The starting design is a 69-residue minibinder that lays two helices against the delta subunit of ATP synthase from Alphaproteobacteria. All structures and outcomes here come from computation, and none has been measured in an experiment.

Target sequence: MLSNKSSHKIETAKRYAKALLLSCNNSSDVQKAKKDFDDFIKTFNKLEELKFFFQTPLINPIKKKKILIEILNKIKLCEIFSNFLITLANNGKLFLLKNIFIEFNNLLDEKNGVLEVSITTIDSIEKTTQKRIQSSLEKTLNCKIKLKEIIDTSIIGGIILKVNSIMIDNSIKNKLQDYNFNERLN

Starting binder: MSPRERRRAKYLGNLRTLREMAEDVERQVRESGASEREKQAMRMVGAEWAERMLRRIHEAYEEEERRAQ

The binder's first helix runs past the target's Ile168 and Asn170. Its second helix covers a largely hydrophobic surface that includes target Ile119, Leu137, Leu141, Leu161 and Val163, and binder Arg56 forms a salt bridge with target Asp123.

## Step 1: Position 38

E38M makes a far poorer predicted binder. Glu38, on the second helix, rests against target Val163 and hydrogen-bonds to Asn164. With methionine there, the binder has no reliable placement. Methionine cannot offer a comparable hydrogen bond, which may explain the loss.

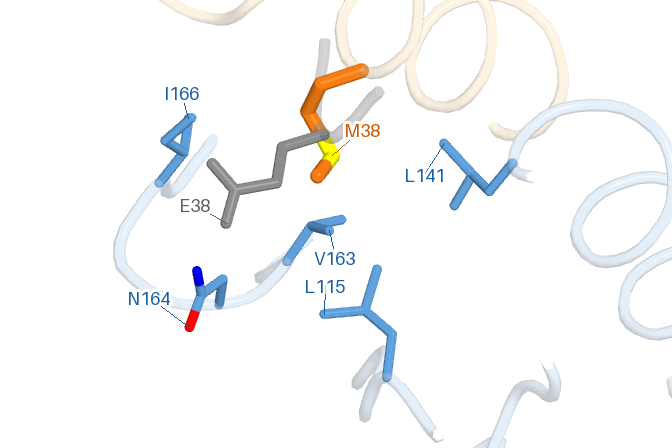
E38M near target Val163 and Asn164, with the old side chain in gray, the new one in orange and target residues in blue. Dashes in these pictures mark polar contacts in a single prediction; the description keeps to bonds found in a majority of the models.

## Step 2: Position 45

V45I leaves computed binding about where it was. Val45, midway along the second helix, sits against target Ile119, Leu137 and Leu161. Isoleucine keeps these and reaches Val117, while binder Arg52 slips off target Ile125. Either branched hydrophobe seems acceptable here, and valine stays.

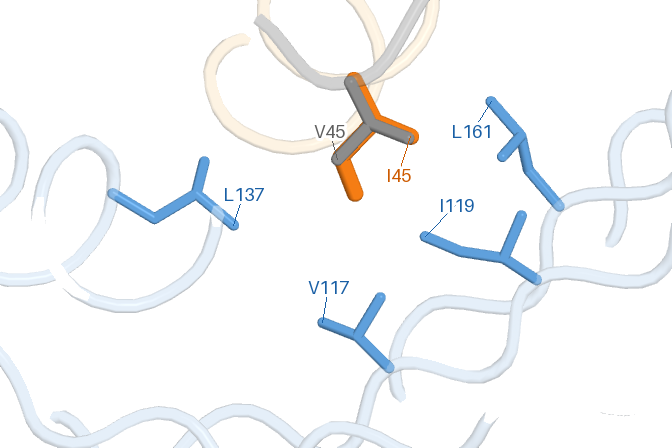
V45I among target Val117, Ile119, Leu137 and Leu161.

## Step 3: Position 32

With S32N, computed binding drops sharply. Ser32, at the end of the first helix, only grazes target Ile166, and the variant finds no dependable pose. So slight a contact does not explain the result, though the larger asparagine might disturb the turn between the helices.

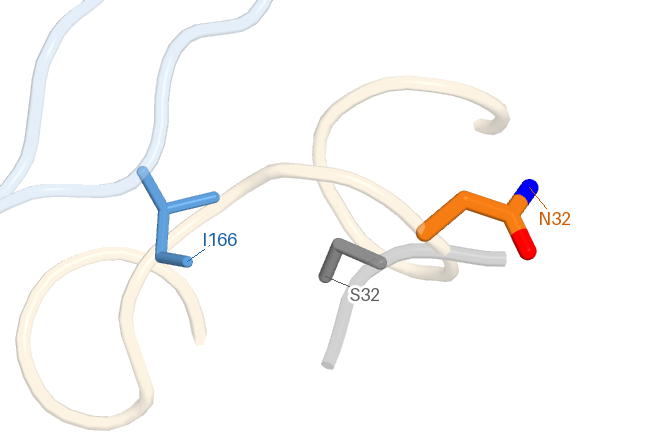
S32N, laid onto the earlier design's pose, beside target Ile166.

## Step 4: Position 46

G46Y yields a much better predicted binder and becomes the best design so far. Gly46, in the second helix, hardly reaches target Leu161, whereas tyrosine lies against Ile159. The binder shifts, and its Asn14 leaves target Gln177. The ring probably covers hydrophobic surface that glycine left bare, and replacing glycine may also steady the helix.

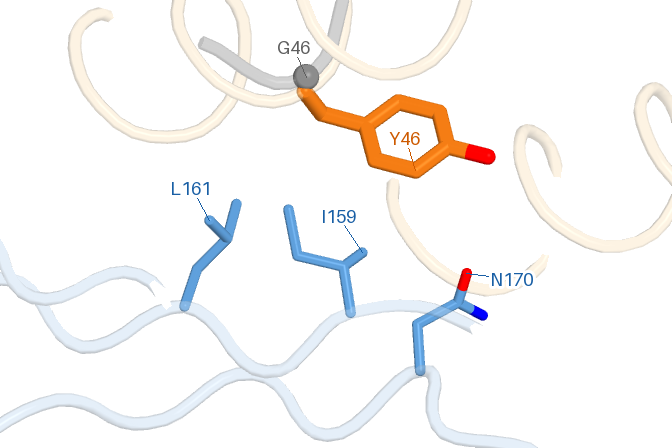
G46Y with target Ile159, Leu161 and Asn170.

## Step 5: Positions 24 and 28

Computed binding goes down with D24K+Q28K, both on the first helix. Asp24 hydrogen-bonds to target Asn170, which Lys24 merely brushes. Lys28 preserves glutamine's contact with target Ile168 and its hydrogen bond to the Asp169 backbone, but binder Val25 loses Ile168. The lost contacts or the added positive charge could be responsible, and the edits cannot be judged separately.

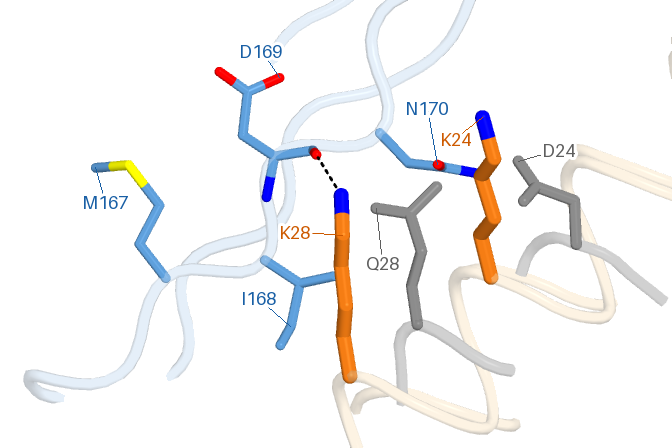
D24K+Q28K near target Ile168, Asp169 and Asn170.

## Step 6: Position 25

V25F is a better predicted binder and is carried forward. Val25, on the first helix, contacts target Ile168 and Asn170; phenylalanine holds Ile168 and extends to Leu161. Binder Asp24 gives up its hydrogen bond to Asn170, but Tyr46 gains one, and binder Met21 meets target Ile172. The larger ring appears to connect the first helix to the hydrophobic patch beneath the second.

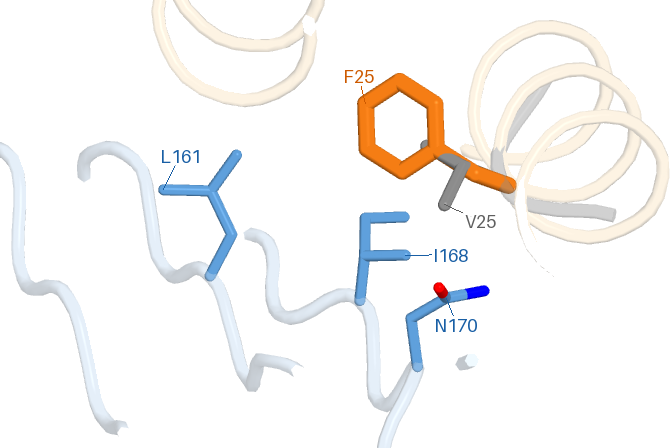
V25F with target Leu161, Ile168 and Asn170.

## Step 7: Positions 24 and 45

D24E+V45L raises computed binding, and both edits join the best design so far. Glu24, like the aspartate it replaces, only skims target Asn170. Leu45 keeps valine's partners and adds target Val117. Binder Gln28 gains a hydrogen bond to Asn170, while Met21 packs less against it.

Leucine may fit the patch better or favor the helix. However, isoleucine reached the same residues without benefit, and neither edit is isolated here.

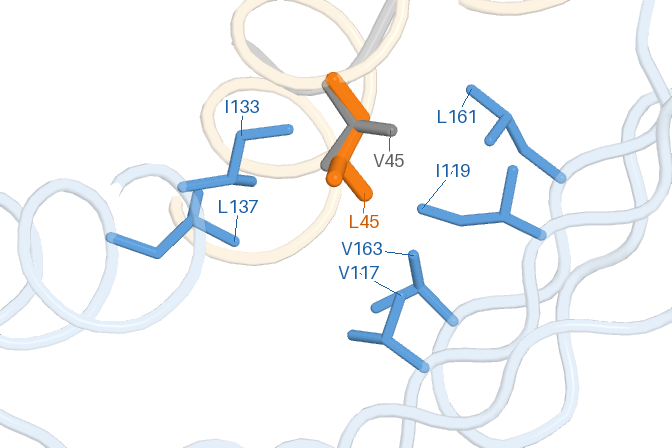
V45L among target Val117, Ile119, Leu137 and Leu161.

## Step 8: Positions 28 and 42

Q28S+M42A is a much poorer predicted binder. Serine loses Gln28's hydrogen bonds to the target's Asp169 backbone and Asn170, and scarcely meets Ile168. On the second helix, Met42 covers target Val163, Ile166 and Ile168, where alanine leaves only glancing contact. A new salt bridge from binder Glu24 to target Lys175 does not compensate. Shortening both side chains likely leaves this surface underpacked.

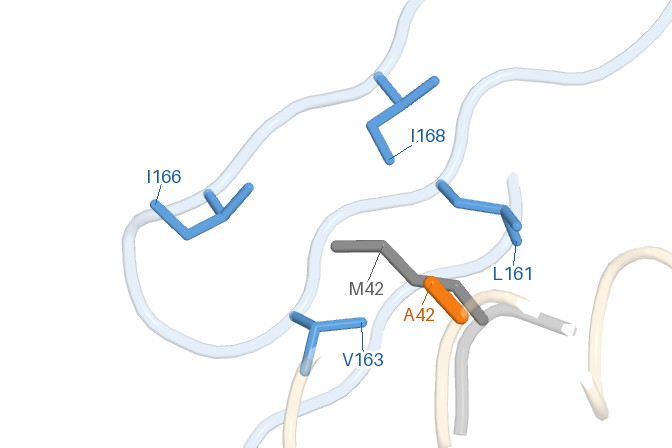
M42A with target Leu161, Val163, Ile166 and Ile168.

## Step 9: Positions 41 and 48

A41F+E48V, both on the second helix, sends computed binding far down. Ala41 lightly touches target Leu115, Leu137, Leu141 and Val163; phenylalanine presses on these and on Val117 and Ile145. Val48 retains glutamate's contact with target Ile133.

Meanwhile, binder Arg37 loses target Leu141 and a hydrogen bond to the Asn112 backbone, and binder Leu45 loses Leu137. The ring may wedge its neighbors away, although E48V could share the blame.

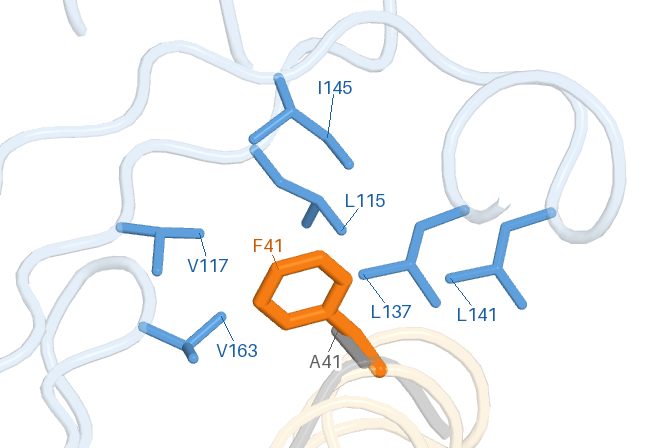
A41F among target Leu115, Val117, Leu137, Leu141, Ile145 and Val163.

## Step 10: Position 46

Y46N lowers computed binding. Tyr46 lies against target Ile159 and Asn170 and hydrogen-bonds to the latter. Asparagine just grazes Ile159 and Leu161, and binder Gln28 also loses its bond to Asn170. As with glycine, the residue seems too small to span this gap.

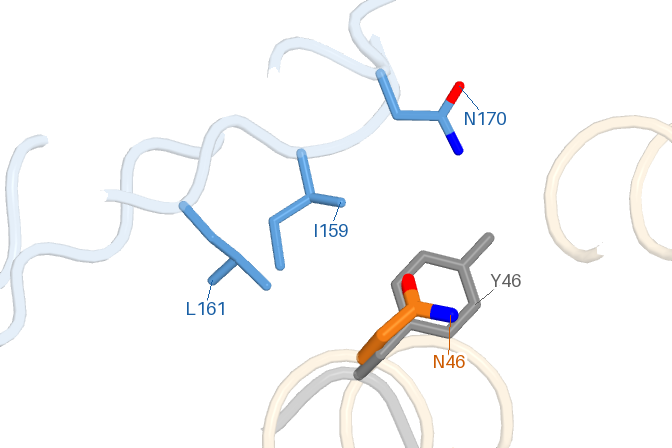
Y46N with target Ile159, Leu161 and Asn170.

## Step 11: Positions 25 and 52

The F25H+R52V variant is a poorer predicted binder. Histidine keeps Phe25's contact with target Ile168 but not Leu161. On the second helix, Arg52 only skims target Asp123 and Ile125, as valine does Thr129. Binder Gln28 and Tyr46 lose their side-chain hydrogen bonds to Asn170, though Arg56 gains one to the target's Ser124 backbone. A smaller, more polar ring plausibly suits the patch less, but R52V may contribute.

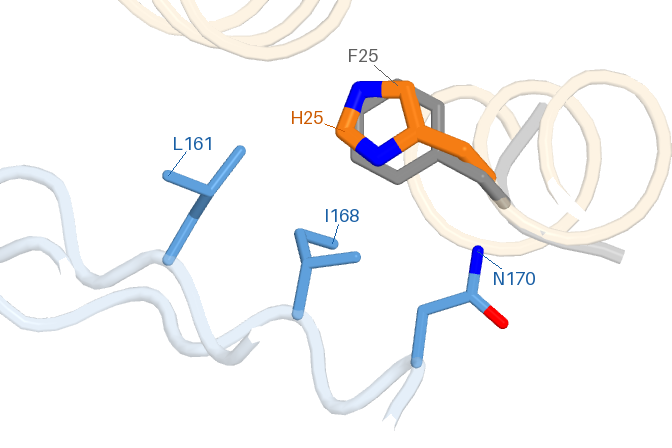
F25H with target Leu161, Ile168 and Asn170.

## Step 12: Position 45

Computed binding falls steeply with L45K. Leucine nestles among target Val117, Ile119, Leu137 and Leu161, while the lysine variant has no convincing pose. Burying a charge among these hydrophobic side chains is probably too costly.

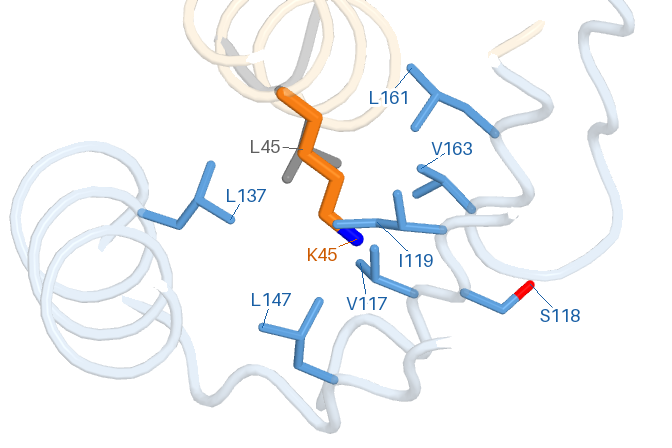
L45K, laid onto the earlier design's pose, among target Val117, Ile119, Leu137 and Leu161.

## Step 13: Positions 45 and 49

L45N+W49Y gives a far poorer predicted binder. Leu45 occupies the hydrophobic patch, and Trp49, a turn further on, covers target Gly158 and Ile159. The variant cannot be placed with confidence. Polarity at position 45 is a likely cause, given the lysine result, but the smaller ring at 49 may matter too.

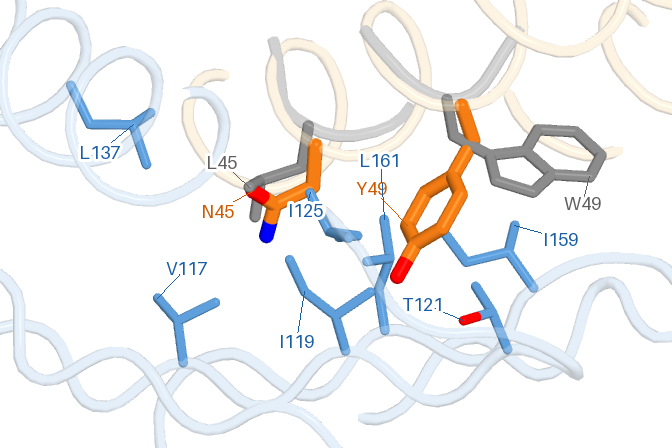
L45N+W49Y, laid onto the earlier design's pose, near target Ile119, Leu137, Ile159 and Leu161.

## Step 14: Position 24

E24T makes little difference to computed binding, so glutamate stays. Both side chains only brush target Asn170, suggesting that this position now contributes little. That hints, without proof, that V45L drove the gain in step 7.

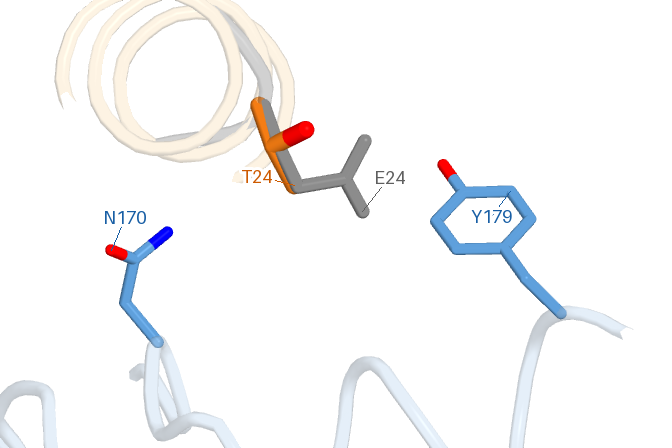
E24T near target Asn170 and Tyr179.

## Step 15: Position 34

With A34F, computed binding goes down a long way. Ala34, in the loop between the helices, rests on target Ile166. Phenylalanine adds Ile168, and binder Met42 gains target Leu161, but binder Arg37 loses its hydrogen bond to the Asn112 backbone. The bulky ring may distort the loop, though the contacts alone do not account for so large a drop.

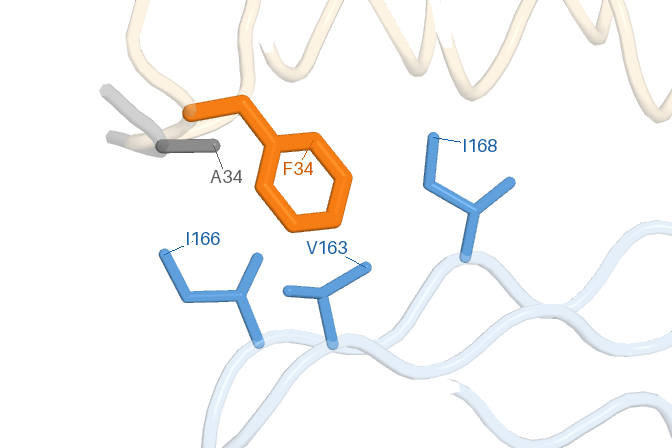
A34F with target Val163, Ile166 and Ile168.

## What this target wants

The best design overall comes from step 7 and carries D24E+V25F+V45L+G46Y. It is a far better predicted binder than the start, with a confidently modelled interface.

Final binder: MSPRERRRAKYLGNLRTLREMAEEFERQVRESGASEREKQAMRMLYAEWAERMLRRIHEAYEEEERRAQ

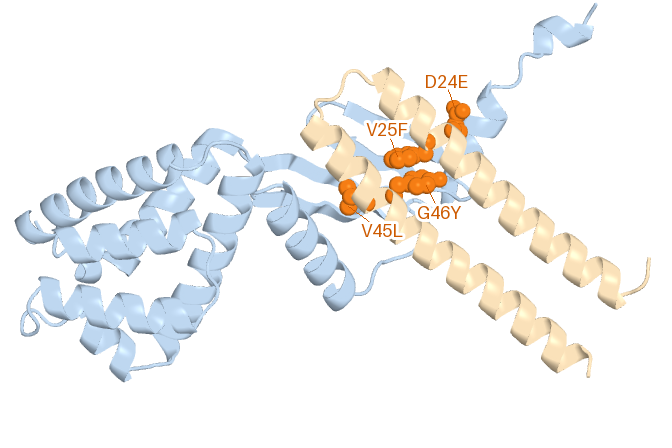
The final complex, with the target in pale blue, the binder in pale orange and side chains that differ from the start as orange spheres.

The predictions favor a hydrophobic center: an aliphatic residue such as leucine at binder position 45, phenylalanine at 25 reaching target Leu161 and Ile168, and tyrosine at 46 bridging target Ile159 and Asn170. Around it, they favor keeping binder Glu38 with its hydrogen bond to target Asn164. Binder Gln28, Met42 and Trp49 also look worth retaining, though each was changed only alongside another edit. Position 24 accepts either glutamate or threonine.

The predictions disfavor charge, and probably polarity, at binder position 45, along with small residues at 46 and added bulk at 32, 34 and possibly 41. On this target, extra contacts seem to help when they fill open space and leave the surrounding interface largely intact.